The target was the septin-type G domain of sporulation-regulated protein 3 from Saccharomyces cerevisiae, and the binder was a nanobody. The site spanned several helices and adjoining loops, with both acidic and hydrophobic side chains.

Target: NGIDFTLMVAGQSGLGKTTFINSLFSTSLIDDDIKENKPIIRYKSIVEGDGTHLNFNVIDTPGFGNNMDNAFTWRTMVNYIDEEIRSYIFQEEQPDRTKMVDNRVHCCLYFLRPSNKGIDTLDVVTMKKLAKRVNLIPVIAKSDLLTKEELKNFKTQVREIIRVQDIPVCFFFGDEVLNATQDIFQKYPFSIIASNEYIFNEKGEKVKGRQYKWGAVDIENEKYCDFKILQKTIFDWNLIDLVESTEDYYEKCRSEMLRT

Starting nanobody: QVQLVESGGGLVQAGGSLRLSCAASGRIGKSYRMGWFRQAPGKERESVAAISGGGSRTHYADSVKGRFTISRDNSKNTVYLQMNSLKPEDTAVYYCAAIFLHWTGRPGDNVYWGQGTQVTVSS

Backbone model:
């Protein structure tokens, strides 16, 4: 047996969610030609280690934000999360609990559209709805579209909205507890550039990145984007925290569902 | 809002043992990572041990591995540090800390510290 972990990648269309998912796998395990007209797609993988297995699921939301009526956009994701909770409740009610499979969503990365005009109202509403049901980590997508100063300002605006709107987002620390520094706080929300392309860095090494008119960007180099620290946060430092924290969300949601 | 109170410190001879306790005033559930830190005179505060919200993952500083054990009992809102084979260099004020995994935008609003308990190991 092993640890079940499900990561949802959510956000408006056109923010590079599928490219990001492919980047997590370090290879093109997910064929770019597989473009389904489904609003939510689940990909499964098994990662094996010394005596343990990680049943890793990634949920892509390729259809999010493409509907004529954007008022329904967040409902698809909330409904998906709720249905997986209902499925888990059903399994708990069965006599043989040794056959239970945890398909609940343990973490949601919410991709924010970068802007020099402030955070999109749809993104704020969607984060508020999701944060009630799941561990929510906002991530600024396509950060190469902003200058460094614009990105710094956008991060400040996002942090202020989180505070004013009382949106409880996940804020993590490394494996050693509590020398959370002003530096890590100032990096939040993490900003990313995703790529399945390979380029050569300044040392002549082949790395995943993007080539621009003005130069090349290595997505794993923390000078240019937060992809590597985000990956370490989720899969190295805080994986167990995310799985265990989901039980608190589950019990709250289960209580509400059983009333109706 | 969590308040943390440490107890169990004191004077002990080298080679001895102590068990520290950290009682929380509010419920510490599975969304709280817990840890122990220490600060000796003239030194910076350092991490000693940490434990995940459900207790399934622990981490220890190299200087204490094999001698110290962190545990938690969520039904009692309490975290423990069992310290064995104590050495004079373990002398410090020991602090309990709680990290709530969800943050609402104010610096430090998800981190709570106890007031500390003195551990003195005589040679």
């Amino acid at each position: 047996n092993g640890i079940d972990f499900t990561l949802m990648v959510a956000g408006q269309s056109g923010l590079g969610k599928t490219t990001f998912i492919n980047s997590l796998f370090s290879t093109s395990l997910i064929d770019d030609d597989i473009k389904e007209n489904k609003p939510i797609i689940r990909y499964k993988s098994i990662v094996e280690g010394d005596g343990t297995h990680l049943n890793f699921n990634v949920i892509d939301t390729p259809g999010f934000g493409n509907n004529m009526d954007n008022a329904f956009t967040w409902r698809t994701m909330v409904n998906y999360i709720d249905e997986e909770i209902r499925s888990y409740i059903f399994q708990e009610e069965q006599p043989d609990r040794t056959k239970m499979v945890d398909n609940r969503v343990h973490c949601c990365l919410y991709f924010l559209r970068p802007s020099n005009k402030g955070i999109d109202t749809l993104d704020v509403v969607t984060m508020k709805k999701l944060a009630k049901r799941v561990n929510l980590i906002p991530v600024i997508a396509k950060s190469d579209l902003l200058t460094k100063e614009e990105l710094k300002n956008f991060k400040t605006q996002v942090r202020e909205i989180i505070r004013v709107q009382d949106i409880p987002v996940c804020f993590f620390f490394g494996d050693e507890v509590l020398n959370a520094t002003q530096d890590i706080f100032q990096k939040y929300p993490f900003s990313i550039i995703a790529s399945n392309e390979y380029i050569f860095n300044e040392k002549g090494e082949k790395v995943k990145g993007r080539q621009y008119k003005w130069g090349a960007v290595d997505i794993e180099n923390e000078k240019y984007c937060d992809f590597k620290i985000l990956q370490k946060t989720i899969f190295d430092w805080n994986l167990i925290d995310l799985v265990e924290s989901t039980e608190d969300y589950y019990e709250k949601c289960r209580s509400e569902m059983l009333r109706t | 809002q969590v308040q943390l109170v440490e107890s169990g410190g004191g004077l002990v001879q080298a080679g001895g043992s102590l068990r520290l306790s950290c009682a929380a005033s509010g419920r510490i559930g599975k969304s709280y990572r817990m840890g122990w830190f220490r600060q000796a005179p003239g030194k910076e505060r350092e991490s000693v041990a940490a434990i995940s919200g459900g207790g399934s993952r622990t981490h220890y500083a190299d200087s204490v591995k094999g001698r110290f054990t962190i545990s938690r009992d969520n039904s009692k809102n309490t975290v423990y540090l069992q310290m064995n084979s104590l050495k004079p260099e373990d002398t410090a004020v020991y602090y309990c800390a709680a990290i709530f995994l969800h943050w609402t935008g104010r610096p430090g609003d998800n981190v709570y510290w106890g007031q500390g308990t003195q551990v003195t190991v005589s040679s």

Numbering is sequential along each chain, so residues up to 123 below are the binder's and those from 135 onward are the target's. All structures, and all verdicts on whether binding rose, fell or held, came from computation and not from measurement. Each mutant was built on the running best and compared with it.

The first mutant carried K30→Y, G54→S and V111→I. Predicted outcome: no change in affinity. In CDR1, Y30 kept lysine's contacts with target E244 and E247 and added D248. In CDR2, S54 added a side-chain hydrogen bond to E244. However, I111 in CDR3 lost valine's contacts with F173 and L178, so gains and losses may have cancelled. The starting design remained the running best.

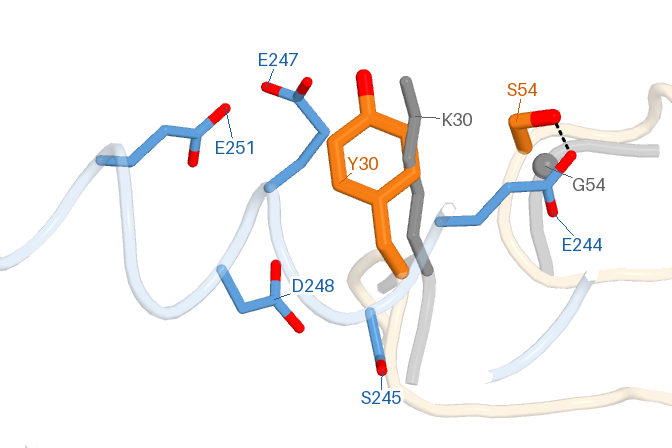
K30→Y and G54→S near target E244, E247 and D248, with old side chains gray, new ones orange and target residues blue. In every panel, a dashed line is a polar contact in that particular model; some don't hold up in repeat predictions, and the text doesn't count them.

With L101→K and N110→R, both in CDR3, predicted affinity fell sharply. K101 gave up leucine's contact with target D241 for a hydrogen bond to S245 and a salt bridge to D248, while R110 lay against F171 and F185. Binder S31 lost its bonds to S245 and D248, suggesting that the lysine competed for partners already in use. Neither edit was kept.

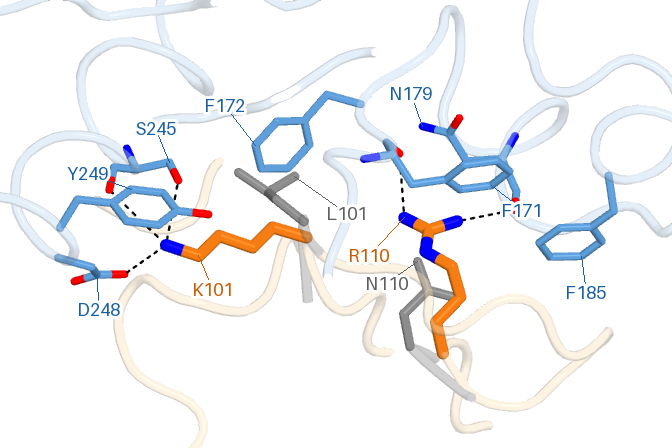
L101→K and N110→R with target F171, F185, S245 and D248.

A97→N and G105→W, checked in silico, looked like a major downgrade and were dropped. N97 only grazed target L178, which alanine had not steadily touched. W105 rested on R163, where glycine had made glancing contact, and binder H102 lost its hold on N135, P168 and V169. The bulky indole may have displaced this stretch of CDR3.

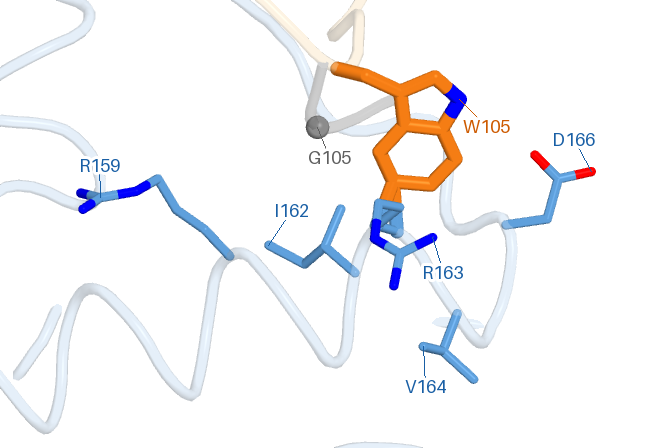
G105→W with target R159, I162 and R163.

The binder with A50→S, R57→K and R106→Y was predicted to outbind the running best, and replaced it. Y106 stayed against target R163 without arginine's like charge, a plausible source of the gain. The CDR2 edits mostly shed contacts: S50 left V177 and only brushed D175, while K57 kept I240 but lost the salt bridge to D175 and the bonds to the D236 and W237 backbone.

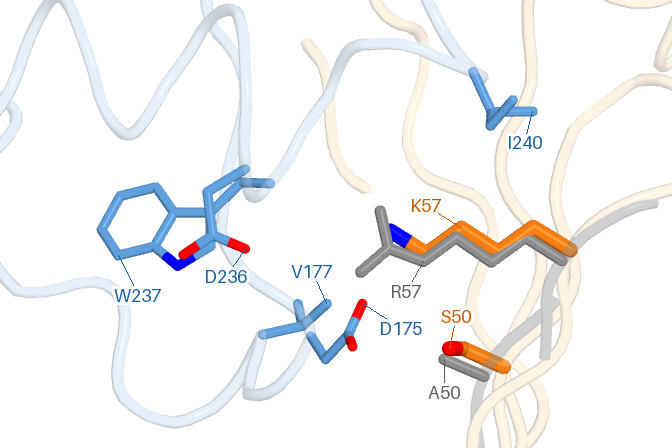
R57→K and A50→S with target D175, V177, D236, W237 and I240.

Next came L101→Y and N110→F. Predicted outcome: loss of affinity. Y101 retained leucine's contacts and added target S245 and a hydrogen bond to D241, and F110 reached F185 where asparagine had skimmed F171. Elsewhere, binder K30 lost E247 and W113 lost L178, so the rings may have fitted at a cost to the wider interface. Both were discarded.

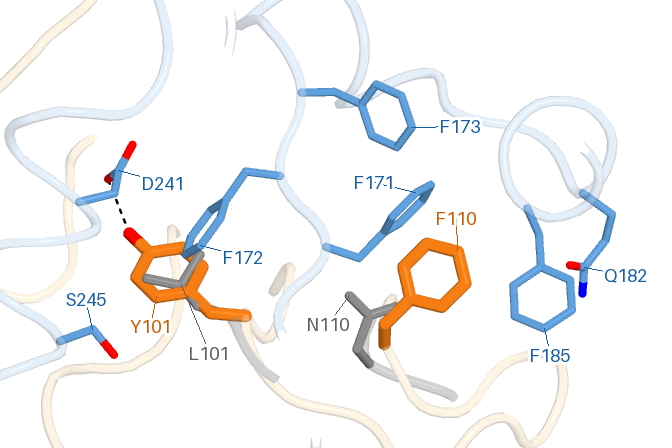
L101→Y and N110→F with target F171, F172, F185, D241 and S245.

As a result of K30→Y and S50→A, modelled affinity was neither gained nor lost. Y30 covered target E244 and D248 in addition to lysine's E247, and A50 gave up only a marginal contact with D175. The wider coverage brought no evident benefit in this pairing, and the running best stood.

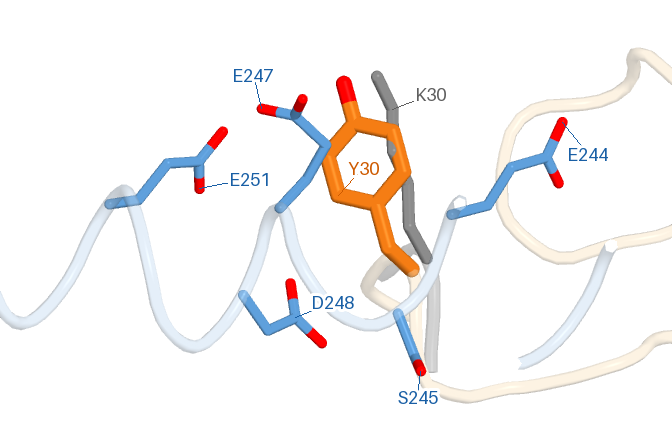
K30→Y with target E244, E247 and D248.

In silico, F100→W and L101→N looked like an upgrade, and both were carried forward. N101 kept the backbone pairing with target F171 and the contact with F172, and exchanged D241 for a hydrogen bond to N135. W100 just reached F171, whereas phenylalanine had had no steady partner. Binder S50 also bonded to D175, and the G105 backbone to R163. A compact amide may suit the partly polar surroundings of position 101, though its effect was not separated from the tryptophan's.

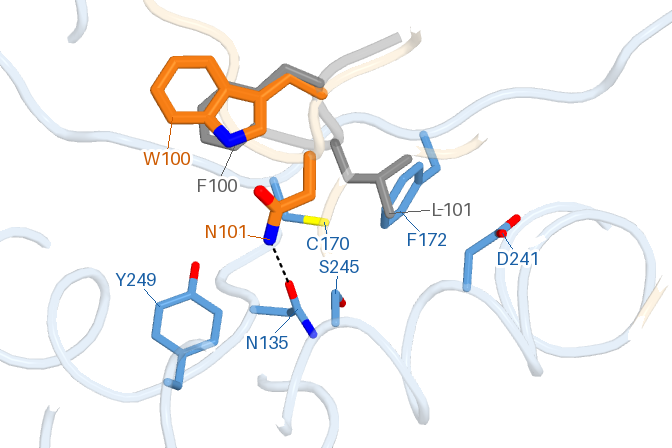
L101→N and F100→W with target N135, F172, D241 and S245.

The mutant with S50→T and G108→E was expected to match the running best and was not adopted. T50 lost serine's hydrogen bond to target D175, and E108 lost glycine's faint contact with F185. Binder N101 switched its bond from N135 to S245. Neither edited position appeared critical.

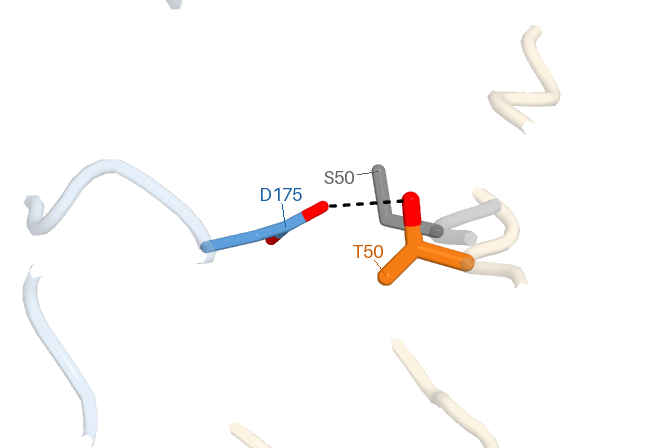
S50→T with target D175.

K30→Y was then paired with K57→Y. Predicted outcome: gain of affinity. Y30 lay across target E244, E247 and D248, where lysine had touched only E247. Y57 stayed on I240 without lysine's bond to the D236 backbone, and framework R45 gained a hydrogen bond to N179. Since Y30 had appeared in two neutral mutants, a ring against the hydrophobic I240 was the likelier contributor, although neither edit was tested alone. This became the running best.

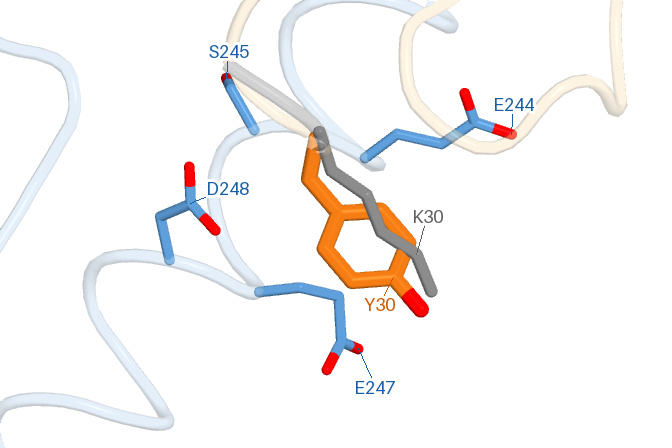
K30→Y with target E244, S245, E247 and D248.

S52→I and G105→N brought a large loss of computed affinity and were set aside. I52 touched target I240 and E244 but could not replace serine's hydrogen bond to the E244 carboxylate. N105 leaned on R163 without glycine's backbone bond, and binder R45 let go of N179. Either edit could have been responsible.

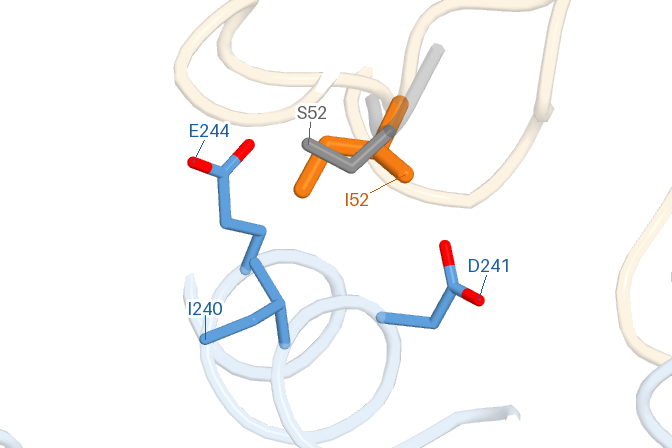
S52→I with target I240, D241 and E244.

Modelling Y57→I and V111→I indicated a severe downgrade, and neither was retained. I57 still met target I240, but I111 lost F173 and nearly lost L178, and the R45 bonds to N179 disappeared. V111→I had been tolerated in the first mutant, which cast suspicion on removal of the ring at 57, though the contacts there did not explain the drop.

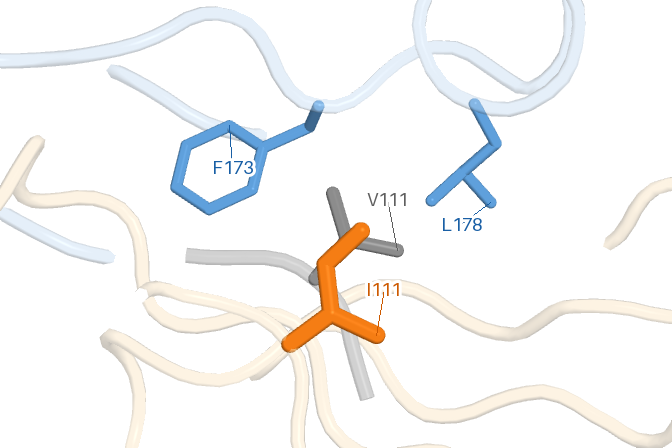
V111→I with target F173 and L178.

The binder with W100→R and G105→S was predicted to fall far short of the running best and was dropped. R100, like tryptophan, scarcely reached target F171. S105 lost the backbone bond to R163, while binder W103 lost R159 and R45 lost N179. Even a small side chain at 105 may disturb a turn that relies on glycine's flexibility, although R100 could also have contributed.

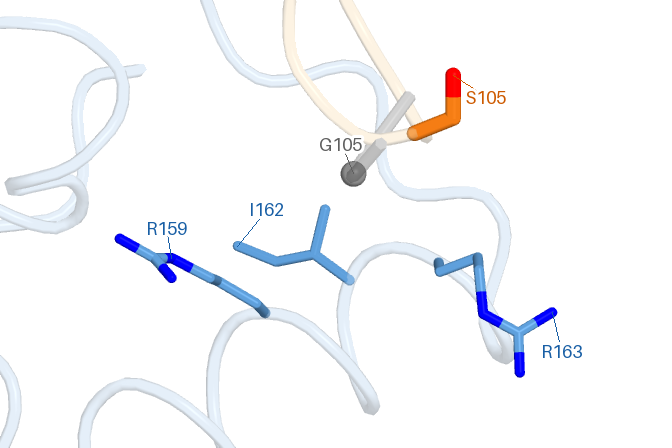
G105→S with target R159, I162 and R163.

Another mutant combined Y30→D, S56→T and G105→D. Predicted outcome: a large loss of affinity. D30 replaced the ring's contacts with a negative charge near target D248, probably a repulsive one. T56 kept the side-chain bond to E244 but lost the backbone bond. D105 traded glycine's backbone bond for a salt bridge to R163, which did not rescue the combination. None was kept.

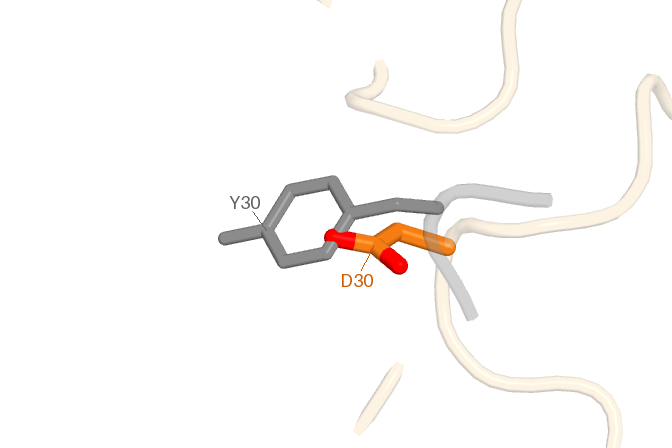
Y30→D, with the old binder laid onto the new pose and no target residue close enough to draw.

As a result of G53→N and G54→V, much of the predicted affinity was lost, so the glycines stayed. Both had hydrogen bonded to target E244 through their backbones, whereas N53 only brushed it and V54 merely rested against it. Serine had preserved the bond at 54 earlier, suggesting that the loop needed to keep its backbone facing the carboxylate.

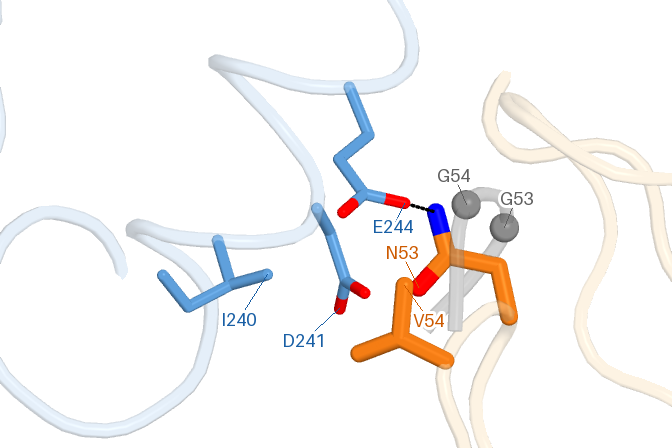
G53→N and G54→V with target I240, D241 and E244.

Checked computationally, G54→S, W103→L and P107→D looked like a steep downgrade and were not carried forward. S54 again added a bond to target E244. L103 kept V169, F171 and F185 but lost tryptophan's contacts with R159 and Y188, and D107 lost proline's contact with Q182. With S54 previously tolerated, the likelier causes were an underfilled aromatic patch and a charge beside F185.

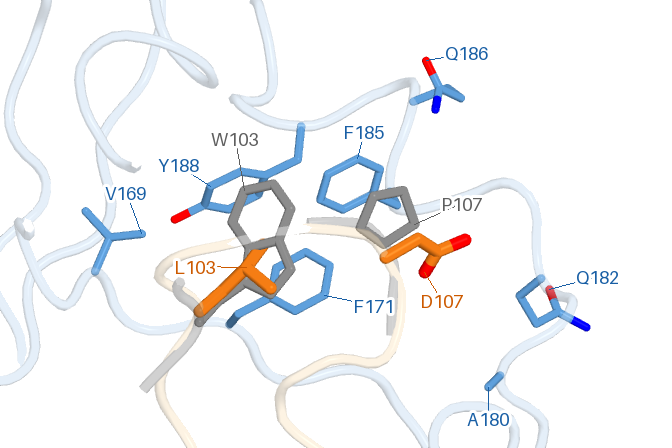
W103→L and P107→D with target V169, F171, Q182, F185 and Y188.

The binder with Y30→F and Y57→W was predicted to equal the running best, which stayed in place. F30 kept target E244 and E247 but lost D248, and W57 covered I240 as tyrosine had. Neither hydroxyl seemed essential when a ring remained.

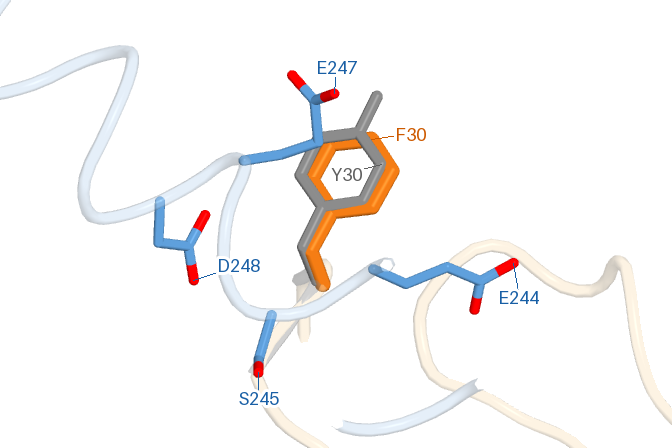
Y30→F with target E244, E247 and D248.

Y30→R, S50→A and S56→G were tested together. Predicted outcome: no change in affinity. R30 kept target E247 and exchanged the ring's other contacts for a backbone bond to S245. A50 lost the hydrogen bond to D175, and G56 held E244 through its backbone alone. Those two serine hydroxyls appeared dispensable, and the running best was unchanged.

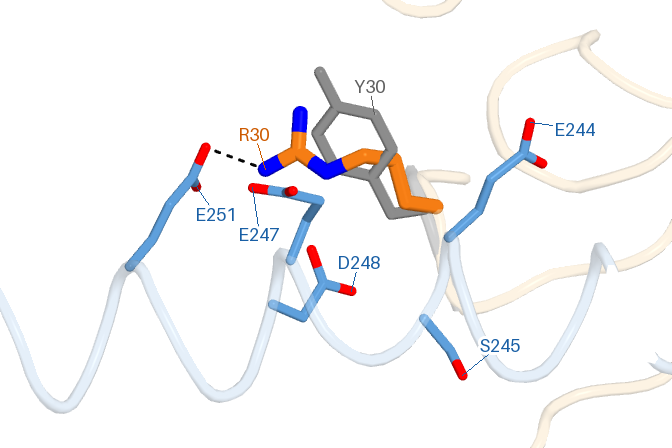
Y30→R with target E244, S245, E247 and D248.

The best design overall carried K30→Y, A50→S, R57→Y, F100→W, L101→N and R106→Y. It was predicted to bind far better than the start, with a confidently modelled interface.

Final nanobody: QVQLVESGGGLVQAGGSLRLSCAASGRIGYSYRMGWFRQAPGKERESVASISGGGSYTHYADSVKGRFTISRDNSKNTVYLQMNSLKPEDTAVYYCAAIWNHWTGYPGDNVYWGQGTQVTVSS

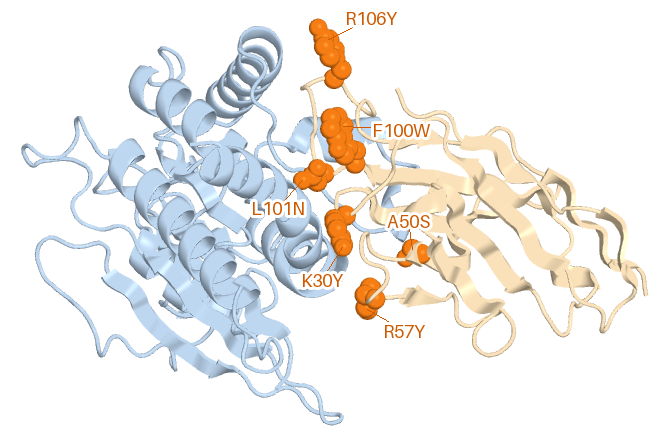
The final complex, with the target pale blue, the binder pale orange and side chains that differ from the start as orange spheres.

Although edits were never tested singly, the predictions favored a consistent pattern. In CDR3, they favored backbone pairing of binder 101 and 103 with target F171 and V169, a compact polar residue at 101, and tryptophan at 103 against F171, F185 and Y188. Glycine at 105 and an uncharged ring at 106 suited target R163, while I99 and V111 covered F173 and L178. In CDR2, they favored serine at 52 and small residues at 53, 54 and 56 hydrogen bonding to E244, with an aromatic residue at 57 on I240. In CDR1, S31 bonded to D248 and R33 bridged D175 and D241, while position 30 accepted aromatic or basic side chains. The predictions disfavored mutants with any side chain tried at 105, long or bulky replacements at 101 and 110 together, an acid at 30, a smaller residue at 103, or branched hydrophobic residues in the loop around E244.